# Nanobody replacements against a Campylobacter concisus DUF6908 protein

The target is a DUF6908 domain-containing protein from Campylobacter concisus.

Target sequence: MKVLDKEAEAIFRKLLELLGRREHLKIDNSNGVFKPLSIQKLDKNRIALTHYGELNGDLMADPDMEFEIGEDYIKPLTYQNDYMGYFTDNPDAEFANMWLRNIKEQQKL

Starting nanobody, numbered sequentially along the chain: QVQLVESGGGSVQAGGSLRLSCAASGNTDELRLVGWFRQGPGKEREGVASINLKNGNTYYTDSVKGRFTISQDNAKNTIYLQMNSLKPEDTAMYFCAGRDKPKGSGPLRRRFTYWGRGTQVTVSS

The predicted pose of the binder on its target:
Amino acid sequence: MKVLDKEAEAIFRKLLELLGRREHLKIDNSNGVFKPLSIQKLDKNRIALTHYGELNGDLMADPDMEFEIGEDYIKPLTYQNDYMGYFTDNPDAEFANMWLRNIKEQQKL
Amino acid sequence: QVQLVESGGGSVQAGGSLRLSCAASGNTDELRLVGWFRQGPGKEREGVASINLKNGNTYYTDSVKGRFTISQDNAKNTIYLQMNSLKPEDTAMYFCAGRDKPKGSGPLRRRFTYWGRGTQVTVSS
């Protein structure tokens, strides 16, 4: 699977609405119970979503994913998890579909 | 701003060993992860092994676990892939790739993937 499923895409487009014209937004609707979600515009059609951890003062991706935003699709472009020591520029969408569903619940979207 | 150069490829009989090297130069302090990817004939490029340069944590794809070992030598800015018990299925062009560390948000947050040009590994039966 190379693009988000319909439910995950809908969640992502809600995040894009919240981001609006900003370059960055940190969402924390759980008062710190769950990790805040960072959303970063990388260019016109490229967005990063990140959960950050911290190790000895350094930021850690847990994970970071970049996405291409199309008119009728959203495609994961990269995956990075600093705790796993893992990254790829050819992710499938399975993790992202589940991760976005979790984000929806965690942040009351 | 980071250059990666692979070496150590070549031809070997099944069951043999090779060690690949990935020499990093430039702004290497910006790297968090380094990994090896491979592309066999008619196949998509796949991740093989990677390492977090900060804490040493490693990842291996299932097909190479127990046979390949990734390691780092900080004194030489070099990442190694020791490949043992090689199989014909391991035949591929092997690429070293690096990912930047997180920098938070803002215009300088971009994370690049840096790619080497690849080194050929050929395993004959």

All structures and outcomes here are computed predictions, with nothing measured in the lab.

## L33H and R109S

The binder's L33, in CDR1, sits against target Q80, G85, Y86 and F87, while R109, in CDR3, grazes target Q40 and L42. The predicted outcome of L33H with R109S for engagement of the target is a large loss. The mutant cannot be placed reliably. Polar histidine may suit the aromatic patch poorly, though either replacement could be responsible.

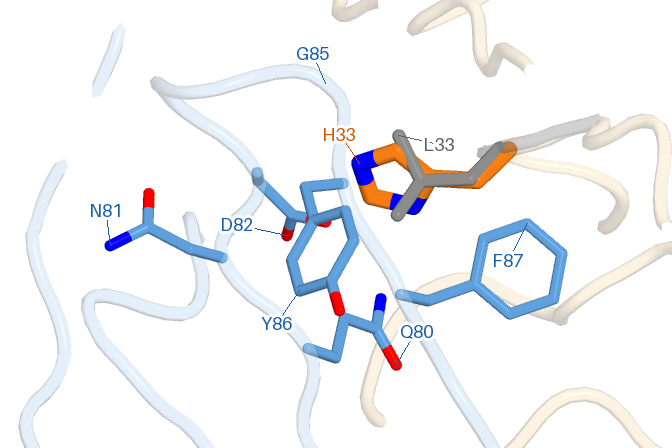
L33H is overlaid on the working design's pose, with the old side chain gray, the new one orange and target residues, including Q80, Y86 and F87, blue. Here and below, any dashes link polar atoms that lie close in one sampled model; the text goes by what most predictions agree on, which may be fewer bonds.

## N57A and Y59M

In the binder's CDR2, N57 hydrogen-bonds to the backbone of target Y83, and Y59 rests on target Y86. The modelled interaction between the target and the N57A/Y59M mutant suffers badly. A57 meets target M84 but lacks the hydrogen bond, and M59 still reaches target Y86. Contacts with target T88, N90 and Y52 also disappear, suggesting a wider disturbance of the fit.

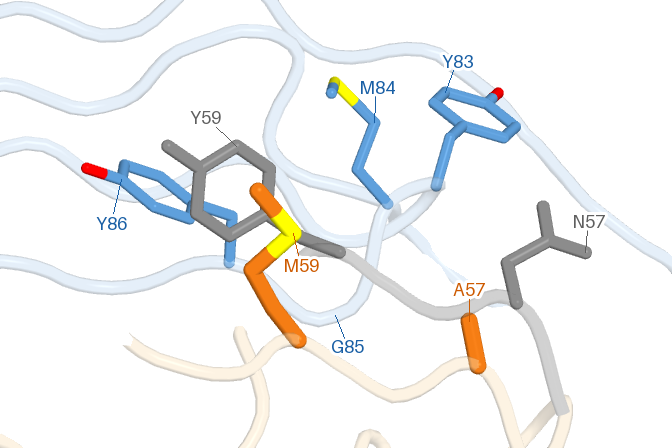
N57A and Y59M are shown with target Y83, M84, G85 and Y86.

## P102I and R111D

In CDR3, the binder's P102 nestles among target L59, M60, A61 and D82, and R111 forms a salt bridge with target D64. Predicted binding is examined for the P102I/R111D mutant, and the result is a large loss relative to the working design. No dependable complex emerges. Aspartate may repel target D64, and losing proline may loosen the loop.

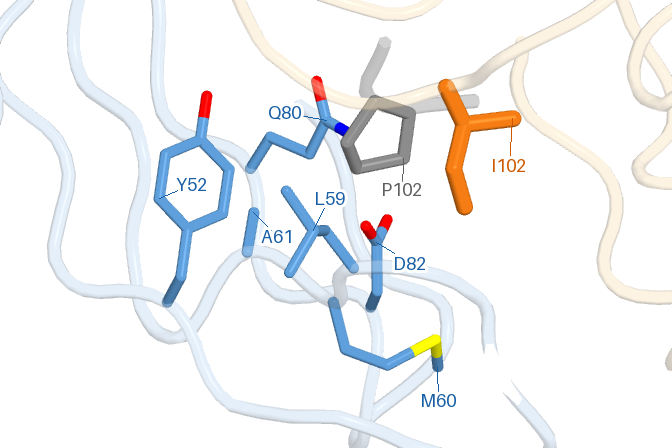
P102I is shown with target L59, M60, A61 and D82.

## Y59F and P102D

The binder's Y59 lies against target Y86, and its P102 against the largely nonpolar target stretch from L59 to A61. For engagement of the target, the computed outcome of Y59F with P102D is a steep decline. The mutant's position is uncertain. Y59F removes only a hydroxyl, so a charge on that nonpolar stretch seems the likelier cause, although it is not tested alone.

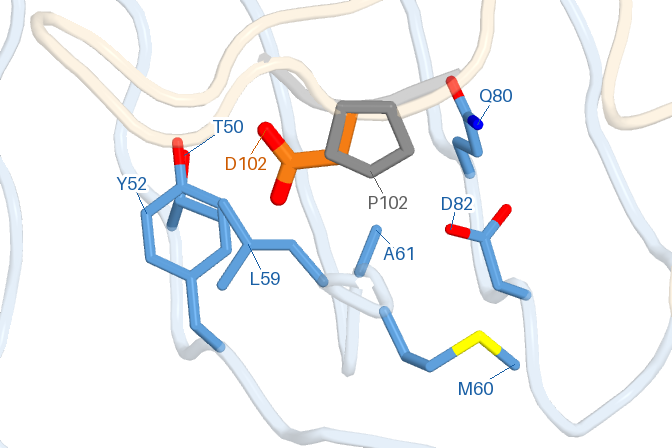
P102D is overlaid on the working design's pose near target L59, M60, A61 and D82.

## R32H and R111F

The binder's R32, in CDR1, pairs with target D82 and hydrogen-bonds to the backbone of target L59, while R111 pairs with target D64. The interaction between the target and the R32H/R111F mutant is predicted to suffer severely. Its contacts cannot be assigned with confidence. Phenylalanine is uncharged and histidine mostly so, which probably costs both salt bridges.

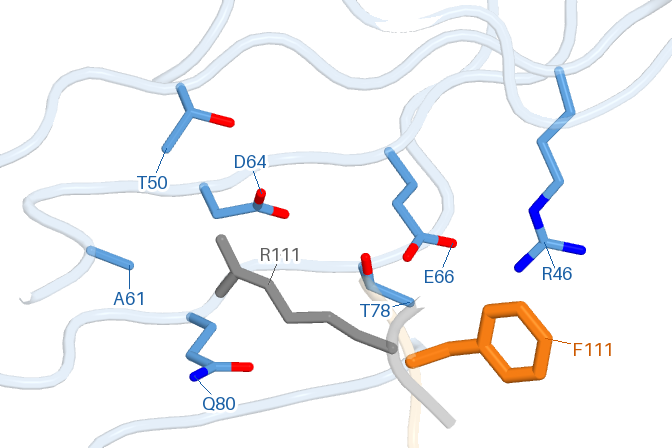
R111F is shown with target D64, E66, T78 and Q80.

## Y59F and P102T

Binder Y59 meets target Y86, and the ring of binder P102 contacts target L59, M60, A61 and D82. The expected outcome of Y59F with P102T for target engagement is a large loss. No reliable arrangement is found. Threonine is neutral, so charge alone cannot explain both Y59F mutants. Proline's shape may matter, though a role for the tyrosine hydroxyl remains possible.

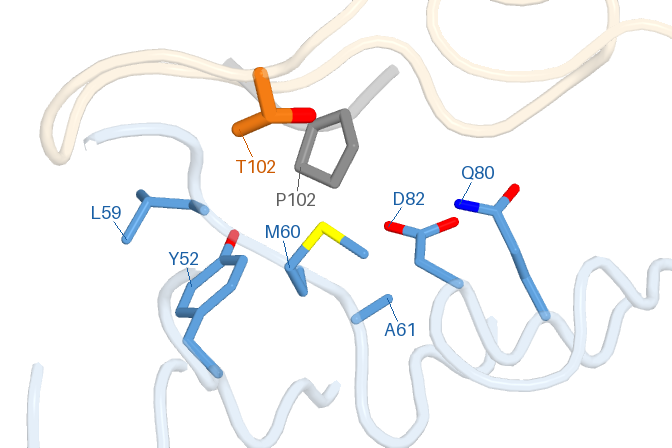
P102T is shown beside target L59, M60, A61 and D82.

## P102T and R111S

The binder's CDR3 holds P102 against target L59 to A61, and R111 against target D64. The target's predicted interaction with the P102T/R111S mutant suffers greatly. The binder finds no well-defined position. Small polar side chains plausibly supply neither proline's rigidity nor arginine's reach and charge.

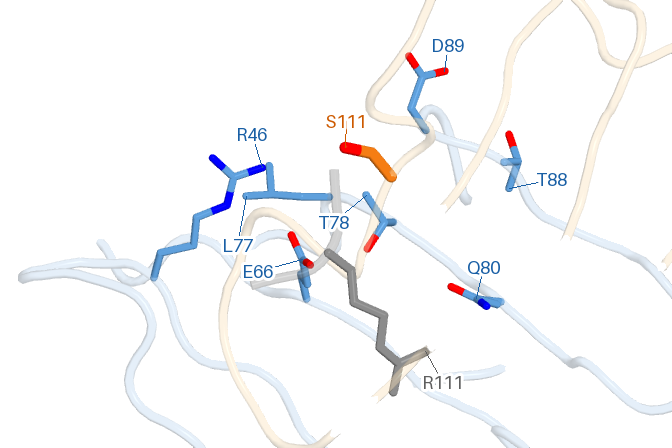
R111S is overlaid on the working design's pose near target E66, T78 and Q80.

## L33I and D100S

Binder L33 covers target Q80 and G85 to F87, while the backbone of D100, in CDR3, hydrogen-bonds to target Q80. When binding is modelled for the L33I/D100S mutant, it falls far below that of the working design. The complex is too uncertain for contacts to explain this. Isoleucine branches closer to the backbone and may fit poorly, or serine may alter the loop.

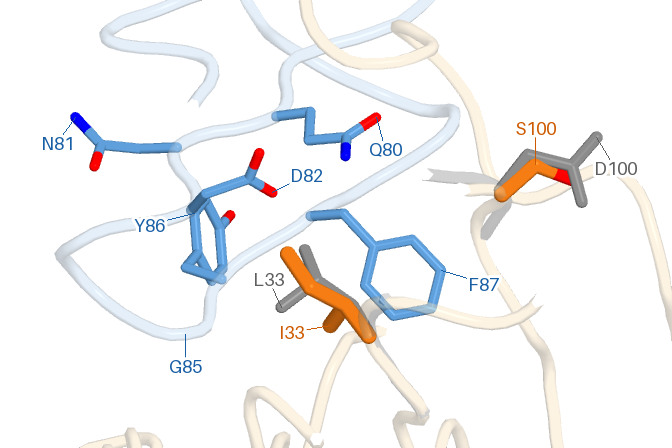
L33I and D100S are overlaid on the working design's pose with target Q80, G85, Y86 and F87.

## L33A and R99V

The binder's L33 and its CDR3 residue R99 both lean on target Q80 and F87. R99 also hydrogen-bonds to that glutamine and forms a salt bridge with target E66. The predicted outcome of L33A with R99V for engagement is a loss.

A33 retains only target F87. V99 still touches target Q80 and F87 without arginine's polar bonds, and binder G104 loses its hydrogen bond to target Y52. The smaller side chains seem to preserve the docking position while gripping less of the surface.

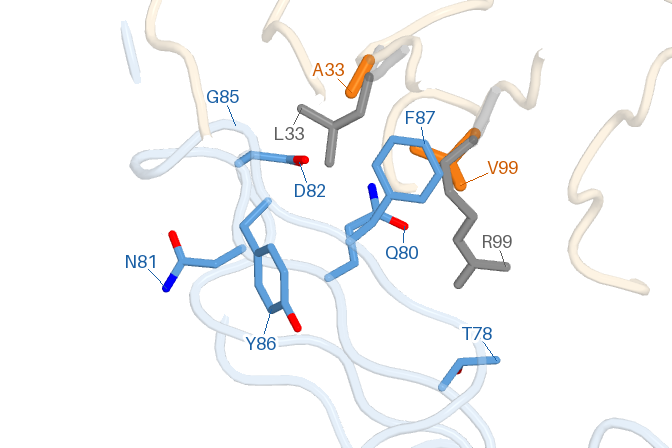
L33A and R99V are shown with target Q80, G85, Y86 and F87.

## R99L and P102L

Binder R99 engages target E66, Q80 and F87, and binder P102 fits against target L59, M60, A61 and D82. The computed interaction between the target and the R99L/P102L mutant suffers heavily. No trustworthy placement results. Leucine can neither pair with a carboxylate nor restrain the backbone as proline does, so hydrophobicity alone is probably insufficient.

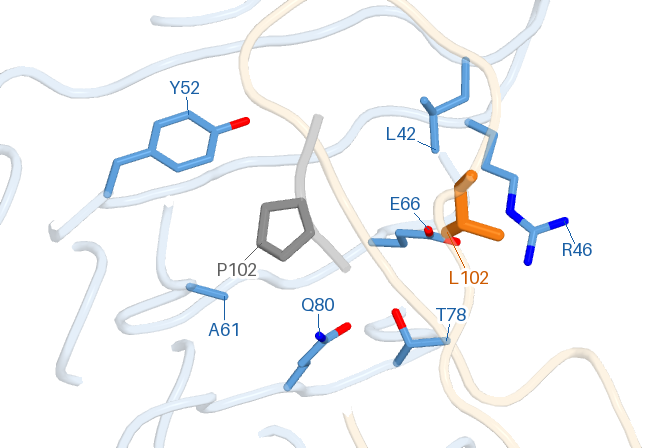
P102L is overlaid on the working design's pose near target Y52, A61, E66 and Q80.

## S50T and R109M

The binder's S50, in CDR2, hydrogen-bonds to the backbone of target G85 and touches target F87. Its R109 only skims target Q40 and L42. Predicted binding for the S50T/R109M mutant shows a loss relative to the working design.

T50 merely brushes target G85, M109 has no stable partner, and contacts with target T88 and N90 go, as does binder D100's bond to target Q80. Threonine's extra methyl may crowd a snug site, although R109M could contribute.

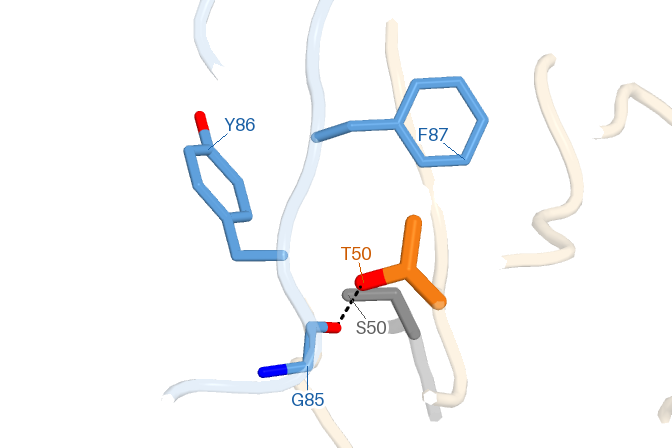
S50T is shown with target G85, Y86 and F87.

## I51H and G104L

The binder's I51, in CDR2, lightly touches target G85, and the backbone of G104, in CDR3, hydrogen-bonds to target Y52. The modelled outcome of I51H with G104L for target engagement is a large loss.

H51 remains marginal, while L104 lies against target Y52 and L59 without the hydrogen bond. Binder N55 gains a bond to the backbone of target D82, but binder F37, E44 and A97 lose target T88, N90 and F87, respectively. Added bulk may shift the binder off these contacts.

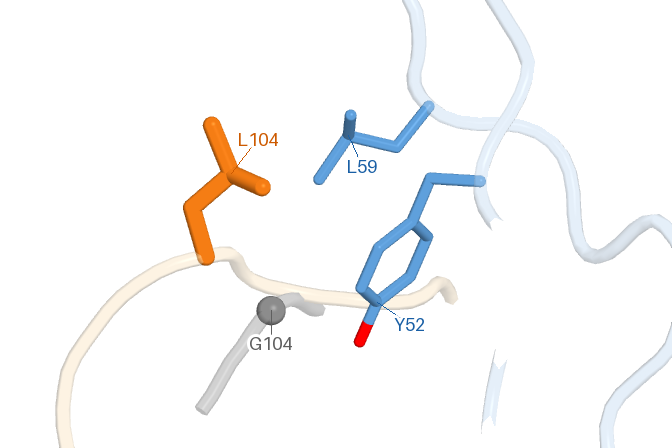
G104L is shown with target Y52 and L59.

## S50N and G104Y

Binder S50 bonds to the backbone of target G85, and binder G104 uses its own backbone to bond to target Y52. The interaction between the target and the S50N/G104Y mutant is expected to suffer sharply. Its docking is unresolved. Both replacements enlarge small residues, so crowding is a reasonable guess.

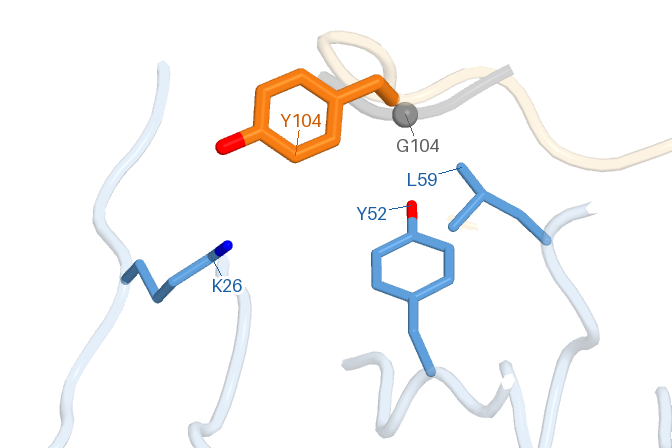
G104Y is overlaid on the working design's pose with target K26, Y52 and L59.

## G106T and T113I

In the binder's CDR3, G106 makes only glancing contact with target Q40, as T113 does with target F87. Predicted binding is examined for the G106T/T113I mutant, and the result is a large gain over the working design.

The T106 backbone hydrogen-bonds to target Q40, and I113 settles against target F87 and D89. Binder P102, R111 and W115 lose close packing with target D82, D64 and D89, respectively. Better nonpolar cover of the phenylalanine and the new bond may outweigh this, though their shares are unknown. Both replacements are carried forward, as the first changes to the working design.

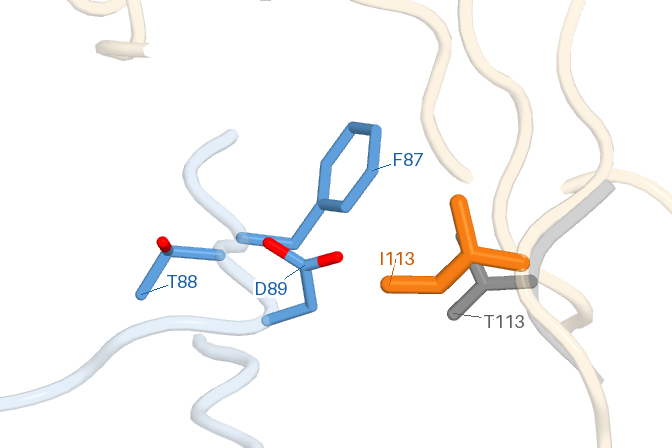
T113I is shown with target F87, T88 and D89.

## G104S and S105P

In the binder's CDR3, the G104 backbone bonds to target Y52, and S105 just reaches target H24. The predicted outcome of G104S with S105P for engagement of the target is an improvement.

S104 only grazes target Y52 and L59, but P105 fits against target H24, Q40 and Y52. Binder W115 regains target D89, while binder R110 loses a salt bridge with target D43. Proline may both fill this surface and stiffen the loop, with serine small enough to be tolerated beside it. Both replacements join the working design.

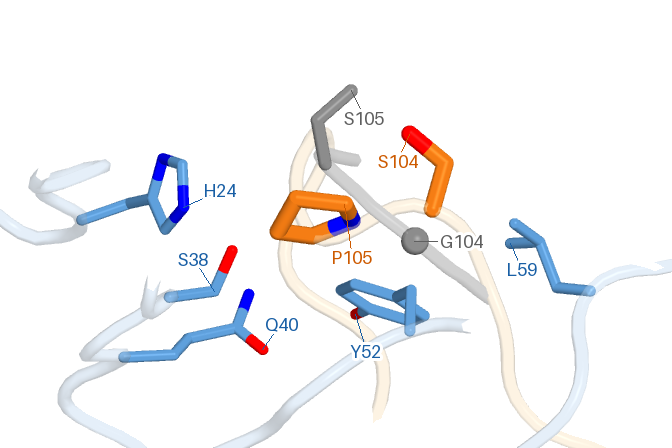
G104S and S105P are shown with target H24, Q40, Y52 and L59.

## R32W and N55L

Binder R32 pairs with target D82 and bonds to the backbone of target L59. Binder N55, in CDR2, skims target L55, M60 and D82. The modelled interaction between the target and the R32W/N55L mutant suffers greatly.

W32 contacts target D58 and M60 and hydrogen-bonds to target D82, the new leucine meets target L55 and M60, and binder K101 gains a salt bridge with target D58. These gains apparently cannot offset losing arginine's salt bridge and backbone bond, along with binder L33's contact with target Y86 and binder D100's bond to target Q80. Neither replacement is kept.

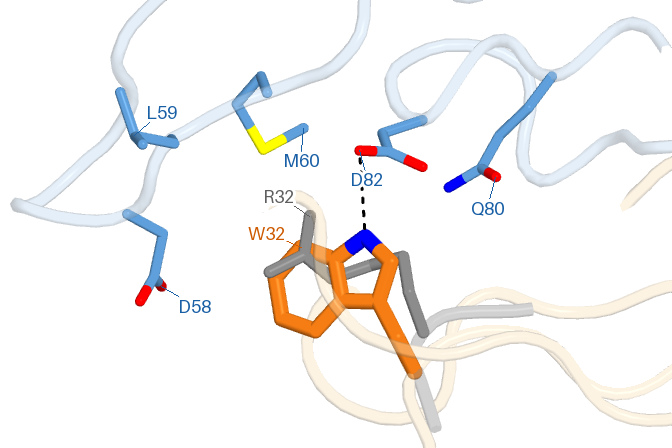
R32W is shown with target D58, L59, M60 and D82.

## The design with G104S, S105P, G106T and T113I

The best design overall carries these four replacements. It is predicted to bind far better than the starting nanobody, with a confidently modelled interface.

Final sequence: QVQLVESGGGSVQAGGSLRLSCAASGNTDELRLVGWFRQGPGKEREGVASINLKNGNTYYTDSVKGRFTISQDNAKNTIYLQMNSLKPEDTAMYFCAGRDKPKSPTPLRRRFIYWGRGTQVTVSS

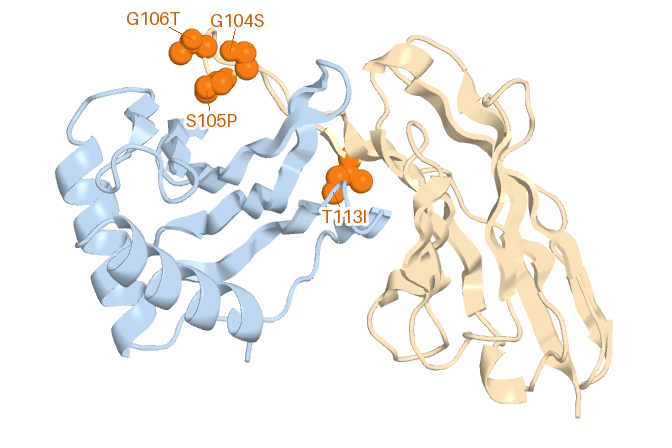
The final complex shows the target in pale blue and the binder in pale orange, with the G104S, S105P, G106T and T113I side chains as orange spheres.

## What this target wants from a binder

Every mutant combines two replacements, so preferences at single positions are inferences. The predictions favor nonpolar cover of target Y86 and F87, supplied by binder L33, F37, Y59, A97 and I113. They also favor prolines in CDR3, with P102 against target L59 to A61 and P105 against target H24, Q40 and Y52.

Around these patches, the favored design meets acidic residues with long, positive side chains. Binder R32 pairs with target D82, R45 with target D89, K54 with target D58, R99 with target D64 and E66, and R111 with target D64. The binder's small polar S50, N52 and N57 bond to the target backbone, while its own backbone at D100 and K103 bonds to target Q80 and Y52.

The predictions argue against replacing binder L33 or P102, removing the charge at binder positions 32, 99 or 111, enlarging its S50, or putting a bulky residue at its position 104. They favor keeping the established side-chain contacts and building on CDR3 positions that start out only lightly in touch with the target, such as 105, 106 and 113.